Side-chain swaps in a minibinder against a probable nuclease-like protein

The target is a probable nuclease-like protein from Hyphomicrobiales.

Target sequence: MRRKALPALFAALAIVHDSAGAADYSGRARVIDGDTISIRNQRIRIAAIDACERDQTGLKDGKLWRCGVAARSYLGKMIDGQHVRCDTIDQDQYRRLVGQCFIGDVDIGLAMVKAGLAEAMLRYLPATHSISEVEYGQAESRAREGGFGMWSAEIESPHEYRRSKPSRIP

Starting binder: MRRAGVEIDLDDPEDRALVEALLREFQAPPPDAGDDGDDEDNIAGDPPMFLAFLEFKLDLMASQ

Structure prediction before any mutation:
């Protein structure tokens, strides 16, 4: 009597290398500040932009203007009730992902630059990024020309504000 | 920048109603579970910022 040998199914043990930060996140988002959101308790820094710090202020038409509050509020209005998709391109050492975020086909970071509530900041991105420097540069130039957001205010850049603070946060 | 498929004519009642609805949305306080009601909303009376918001909404509508 010939018994057929059952083929032993060797489950190949896939060696799983932890990919550094290449995870896509999507869902309802909660605003953290002008360039940071949370999706399912994962913080995501919006790539390619630099918004006013949360406590940053300036003068607009001779009045106190809280540019950090304005940036956070505007981002909140854009994402409210929306499905947000973030394509991650990096991860920082503090458990934040860095990603380009969208509602439909609309780039949220670009929209923040168009509103004058963030500066374009692409120089720290991985060399393989696909974010258009030309498109972001043009959006910032138009916001400056139109006096949108911070471009009609007397205010330090977000970078200079961080450098001028008495206690530095890495 | 807006493109030819979505233009606003304020003499058109439907376009006027759309702009008025978006303005009310823009002026409303954001929903805010993590920001315990300490906000002064500095954007609600900013015409250039509303124009940026309008462009965003029109771009979103055109992309869908």
């Amino acid at each position: 009597m010939r018994r057929k040998a059952l083929p032993a199914l060797f489950a190949a043990l896939a060696i799983v290398h932890d990919s550094a930060g290449a995870a896509d996140y999507s869902g309802r988002a909660r605003v953290i500040d002008g360039d940071t959101i949370s999706i399912r308790n994962q913080r995501i820094r919006i790539a390619a932009i630099d918004a006013c710090e949360r406590d940053q202020t300036g003068l607009k038409d001779g009045k106190l203007w809280r540019c950090g509050v304005a940036a956070r509020s505007y981002l909140g209005k854009m994402i409210d009730g929306q499905h947000v998709r973030c394509d991650t391109i990096d991860q920082d050492q503090y458990r934040r992902l860095v990603g380009q975020c969208f509602i439909g086909d609309v780039d949220i970071g670009l929209a923040m630059v168009k509103a004058g509530l963030a500066e374009a900041m692409l120089r720290y991105l991985p060399a393989t990024h696909s974010i258009s420097e030309v498109e972001y540069g043009q959006a910032e130039s138009r916001a400056r020309e139109g006096g949108f957001g911070m471009w009609s205010a007397e205010i330090e850049s977000p970078h200079e504000y961080r450098r001028s603070k008495p206690s530095r946060i890495p | 920048m807006r493109r030819a498929g979505v233009e606003i004519d304020l003499d058109d009642p439907e376009d006027r109603a759309l702009v008025e609805a978006l303005l009310r949305e823009f002026q409303a306080p954001p929903p805010d579970a993590g920001d315990d009601g300490d906000d002064e909303d500095n954007i609600a009376g900013d015409p250039p910022m509303f124009l940026a918001f309008l462009e965003f909404k029109l771009d979103l509508m055109a992309s869908q």

All structures and binding outcomes here are computed predictions, and none has been measured.

1. The first trial makes the swaps N42D and I43V in the binder's second helix. Asn42 only grazes the target, while Ile43 rests against target Ala70, Ser73, Tyr74 and Lys77. The pair is flagged as leaving predicted affinity about unchanged, so the starting design remains the current lead. Asp42 forms a salt bridge with target Arg66, while Val43 keeps only Ala70 and Lys77, so gain and loss may cancel.

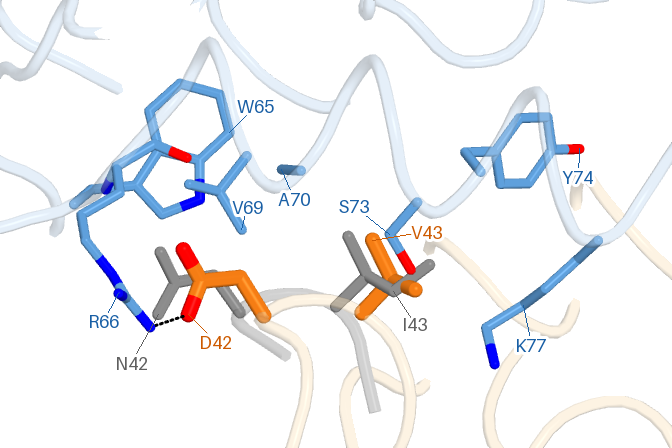
I43V and N42D, with old side chains gray, new ones orange and target residues, including Arg66, Ala70 and Lys77, blue. These views use one predicted model apiece and draw its polar contacts as dashes; only those that persist from model to model count as bonds in the text.

2. G34Y changes a loop residue with no lasting target contact, and I43A trims the same isoleucine further. Introducing them keeps predicted affinity about level. Tyr34 finds no partner and Ala43 reaches only target Val69, but new packing elsewhere may compensate.

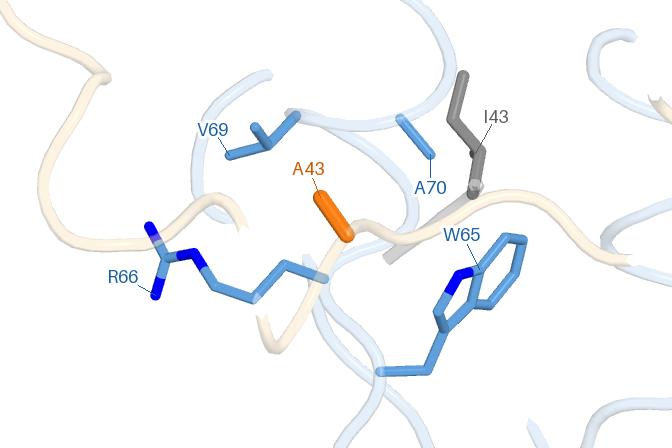
I43A near target Val69 and Ala70, with the old binder superposed on the new pose.

3. D39Q and E40Y remove acids that pair with target Arg72 and Arg66, respectively. The swaps seem not to matter for modelled binding. Both new side chains merely brush the target, suggesting that these salt bridges contribute little, as is common for ion pairs exposed to water.

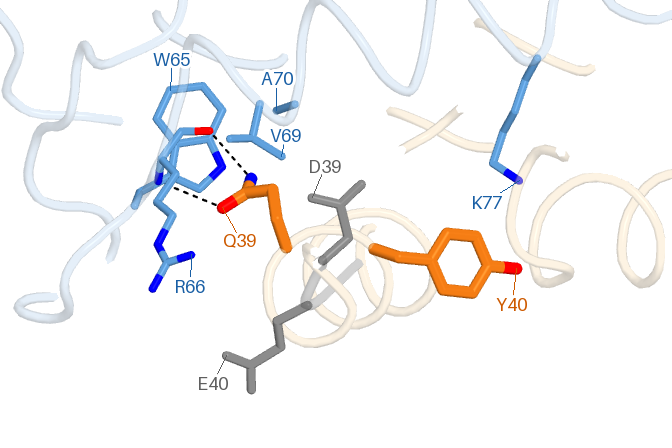
D39Q and E40Y with target Arg66, Val69 and Lys77, the old binder overlaid on the new pose.

4. This trial combines E25N, F26V, A28F and D46N. Binder Phe26 lies against target Tyr74 and Lys77, and both it and Ala28 make backbone hydrogen bonds to that lysine; the two acids hardly touch the target. I'd call the set a heavy loser for predicted binding. No reliable bound arrangement emerges, so losing the Phe26 ring is only one possible cause.

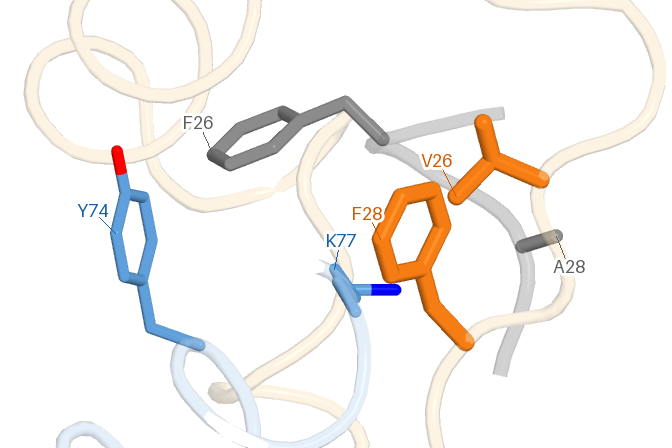
F26V and A28F beside target Tyr74 and Lys77, with the variant placed on the earlier pose.

5. D35E lengthens an acid that skims target Arg72, and E40K reverses the charge paired with target Arg66. The prediction flags no real change in affinity. Neither new residue holds a contact, which again suggests that the Glu40 salt bridge is dispensable.

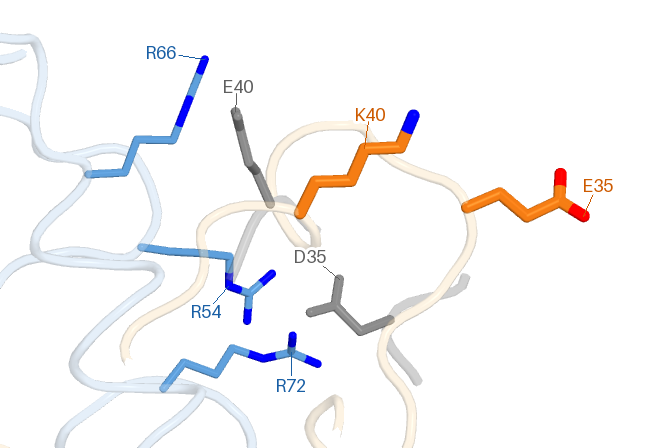
E40K and D35E with target Arg54, Arg66 and Arg72.

6. F26Q replaces the ring lying on target Tyr74 and Lys77, and P29R replaces a proline just within reach of that lysine. Introducing them lowers predicted affinity. Gln26 scarcely meets the target, Arg29 brings a positive charge close to Lys77, and the binder shifts. Lost aromatic packing and charge repulsion are both plausible causes.

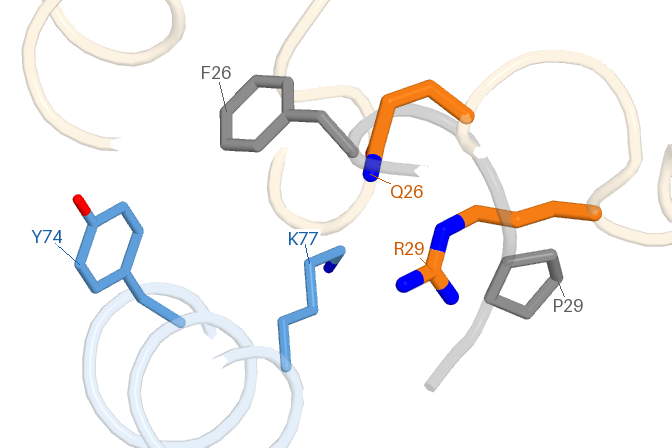
F26Q and P29R beside target Tyr74 and Lys77.

7. M49L and L60V alter the third helix, where Met49 touches target Tyr74 and Leu117, and Leu60 touches target Ile103 and Val106. The swaps seem to help modelled binding, and both enter the current lead. Each new residue keeps the same partners, while binder Ser63 gains a hydrogen bond to the backbone of target Asp105. Salt bridges to target Arg72 and Lys114 disappear, so a better nonpolar fit may outweigh them, though neither swap can be credited alone.

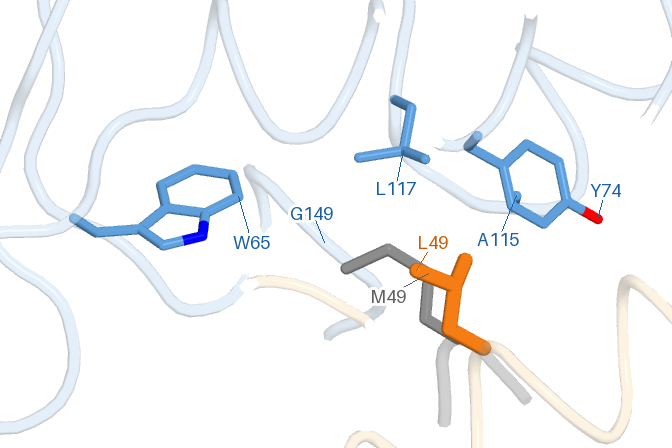
M49L among target Trp65, Tyr74, Ala115 and Leu117.

8. D36W replaces an acid paired with target Arg72, and F53Y adds a hydroxyl to a ring resting on target Tyr74 and Lys77. I'd call the pair neutral for predicted binding, and it is not kept. Tyr53 preserves the old contacts, while Trp36 lies against target Arg54 and Arg72, perhaps trading a salt bridge for comparable cation–aromatic attraction.

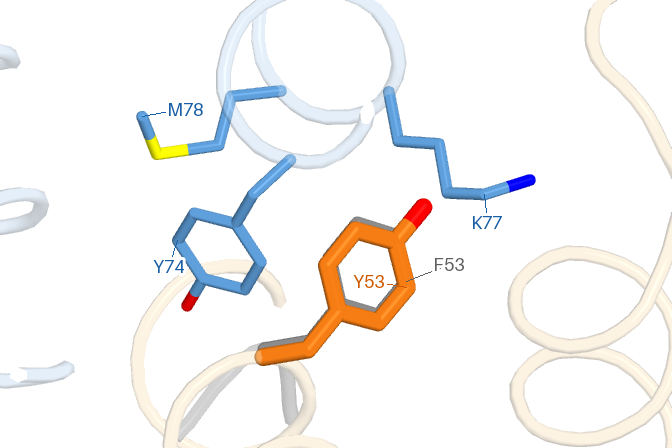
F53Y with target Tyr74, Lys77 and Met78.

9. P31H changes a loop proline resting on target Asp80, and S63Y replaces the serine bonded to the backbone of target Asp105. The prediction flags a loss of affinity. His31 hardly reaches its partner, Tyr63 keeps contact but loses the hydrogen bond, and the binder moves. Either the proline's rigidity or the serine's short polar reach may be missed.

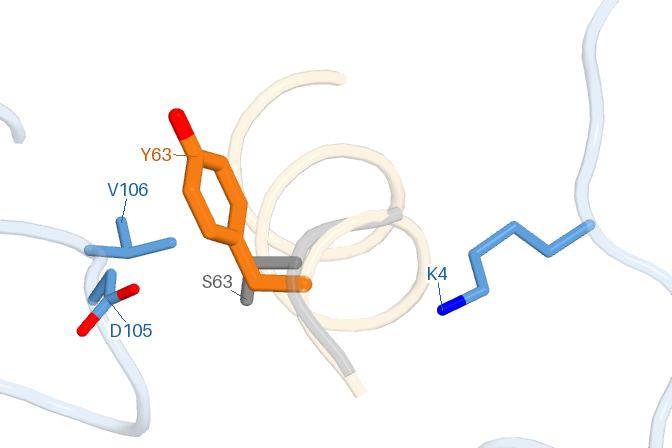
S63Y near target Asp105 and Val106, with the old binder superposed on the new pose.

10. F26Y and I43Y put tyrosines where Phe26 meets target Tyr74 and Lys77, and where Ile43 spans target Ala70, Ser73, Tyr74 and Lys77. Introducing them reduces computed affinity. Tyr26 retains its contacts, but Tyr43 keeps only Ala70, and binder Leu49 leaves target Tyr74. The ring may be too bulky for position 43, although the hydroxyl at 26 could also cost something.

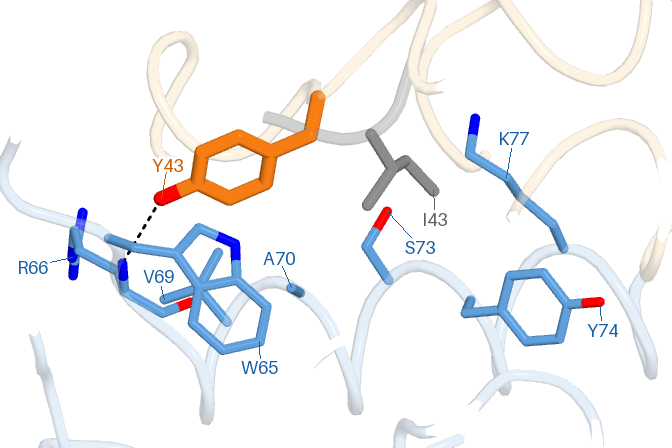
I43Y facing target Ala70, Ser73, Tyr74 and Lys77.

11. G37A, G45R, P48H and L58I all change residues without lasting target contacts in the current lead. Together they seem to help predicted binding, and all are carried forward. Only His48 engages the target, at Phe148, but the binder resettles, bringing its Asp36 and Asp39 onto target Val69 and loosening Ile43. The new ring contact may help, as may a second helix stiffened by the loss of glycines.

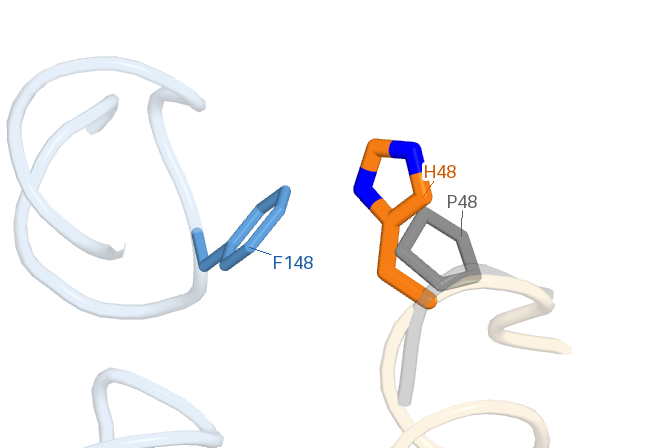
P48H beside target Phe148.

12. This trial makes F26Y, L49E, A52N and V60L. Binder Phe26, Leu49 and Ala52 all meet target Tyr74, and Val60 sits on target Ile103 and Val106. I'd call the combination a loser by a wide margin for modelled binding. The binder shifts, and Glu49 gives up leucine's packing on target Tyr74 and Leu117, while the other new residues keep their partners. A charge beside this nonpolar patch is the likeliest cause, since carboxylates are costly to strip of water.

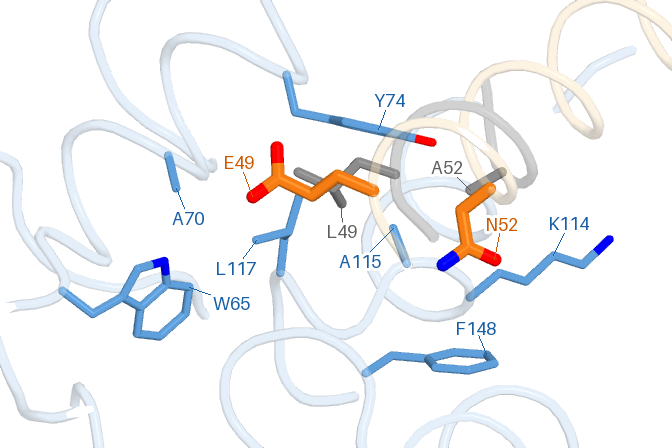
A52N and L49E with target Tyr74, Ala115, Leu117 and Phe148.

13. F56V shrinks a side chain nestled among target Met78, Ile103, Val106 and Ala111, and K57E reverses a charge that grazes target Gln82. The pair is flagged for a predicted affinity loss. The binder shifts, Val56 reaches only Met78, and Glu57 stays peripheral. Valine is probably too small to cover this hydrophobic surface.

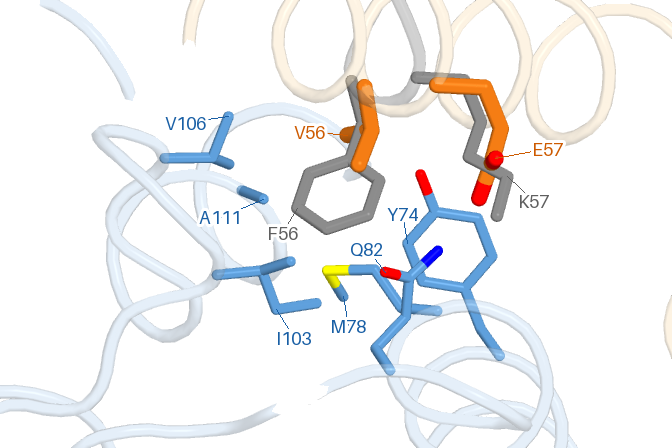
F56V and K57E with target Met78, Gln82, Ile103 and Val106.

14. D39G removes a side chain touching target Arg66 and Val69, and I43V shortens an isoleucine that now meets only target Ala70. Introducing them raises predicted affinity, and both join the current lead. Val43 contacts target Ala70, Ser73 and Lys77, while binder Asp38 and Glu40 gain salt bridges to target Arg66 and Arg72, respectively; His48 largely withdraws. Since I43V is part of a neutral pair in trial 1, the gain may depend on Gly39 or the intervening swaps letting this helix reseat.

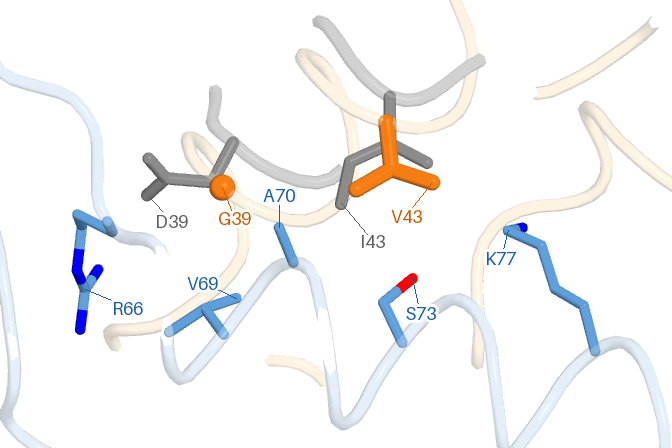
I43V and D39G with target Arg66, Val69, Ala70, Ser73 and Lys77.

15. V43Q replaces the valine lying on target Ala70, Ser73 and Lys77, and K57Q neutralizes the lysine near target Gln82. The swaps seem to hurt modelled binding severely. Gln43 hydrogen-bonds to Ser73 but loses the packing, and binder Ala52 loses its backbone bond to target Tyr74. With Gln57 still marginal, a longer, polar residue at 43 is the more likely cause.

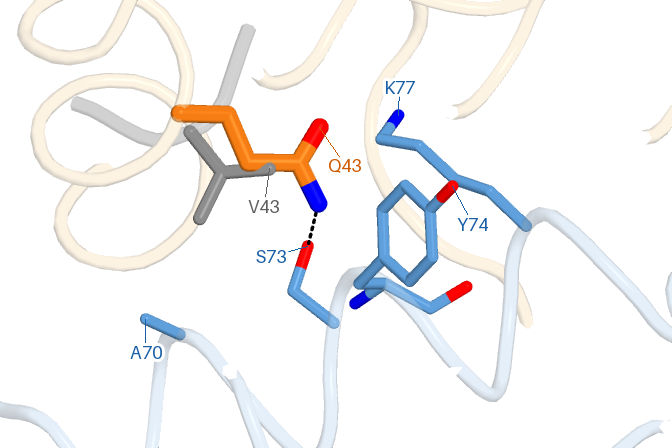
V43Q facing target Ala70, Ser73, Tyr74 and Lys77.

16. E40D, H48N, V60L and A62L come together. Glu40 engages target Arg72 and Ser73, His48 skims target Phe148, Val60 meets target Ile103 and Val106, and Ala62 has no partner. I'd call the set a loser for predicted binding. Asp40 switches its salt bridge to target Lys77, Asn48 settles on Phe148, Leu60 keeps its partners, and Leu62 stays free. The binder shifts, but these contacts do not explain the loss.

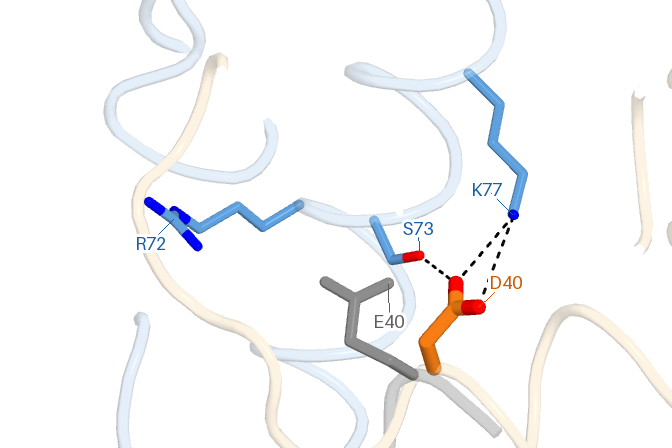
E40D with target Arg72, Ser73 and Lys77.

17. F26L, E40D, F56I and K57Q replace the ring on target Tyr74, the acid paired with target Arg72, the ring on the patch around target Met78, and the lysine near target Gln82. The prediction flags a large affinity loss. The binder cannot be placed with confidence, so new contacts are unknown; removing both aromatic anchors is a plausible reason.

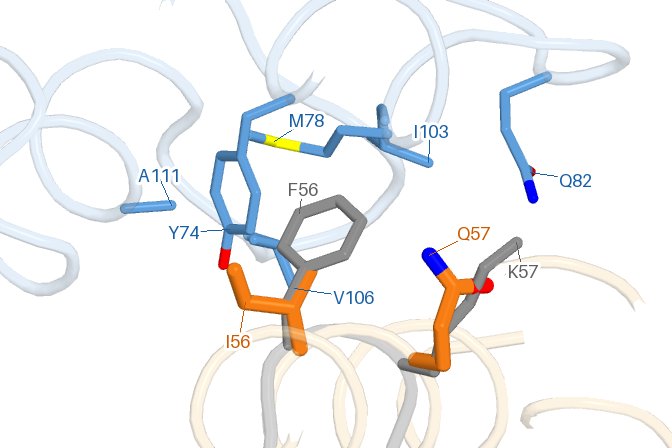
F56I and K57Q near target Met78, Gln82, Ile103 and Val106, with the variant placed on the earlier pose.

The best design comes from trial 14 and is predicted to bind far better than the start. It carries G37A, D39G, I43V, G45R, P48H, M49L, L58I and L60V.

Final binder: MRRAGVEIDLDDPEDRALVEALLREFQAPPPDAGDDADGEDNVARDPHLFLAFLEFKIDVMASQ

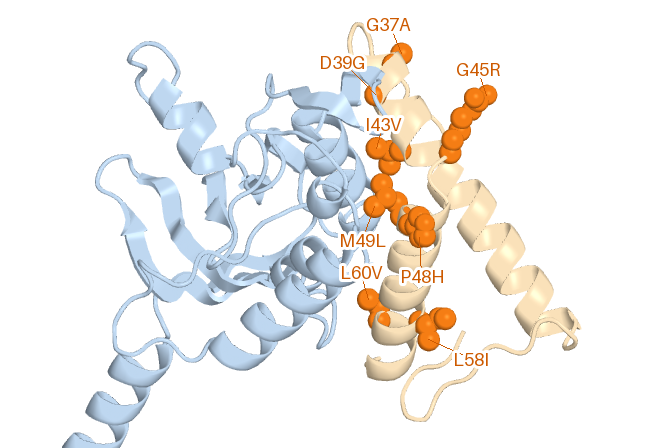
The final complex, with the target pale blue, the binder pale orange and side chains that differ from the start as orange spheres.

The predictions favor a binder that surrounds target Tyr74 with nonpolar residues: Phe26, Leu49, Ala52 and an aromatic ring at 53, where tyrosine is tolerated. They also favor the large Phe56 and compact Val60 against target Ile103 and Val106, Ser63 bonded to target Asp105, and a modest aliphatic residue such as valine at 43. Acids in the second helix complement target Arg66 and Arg72, though individual salt bridges appear replaceable.

Because every trial combines swaps, the cautions are inferences. The predictions disfavor replacing Phe26, shrinking Phe56, putting an acid at 49, placing a bulky or polar residue at 43, and bringing a positive charge close to target Lys77.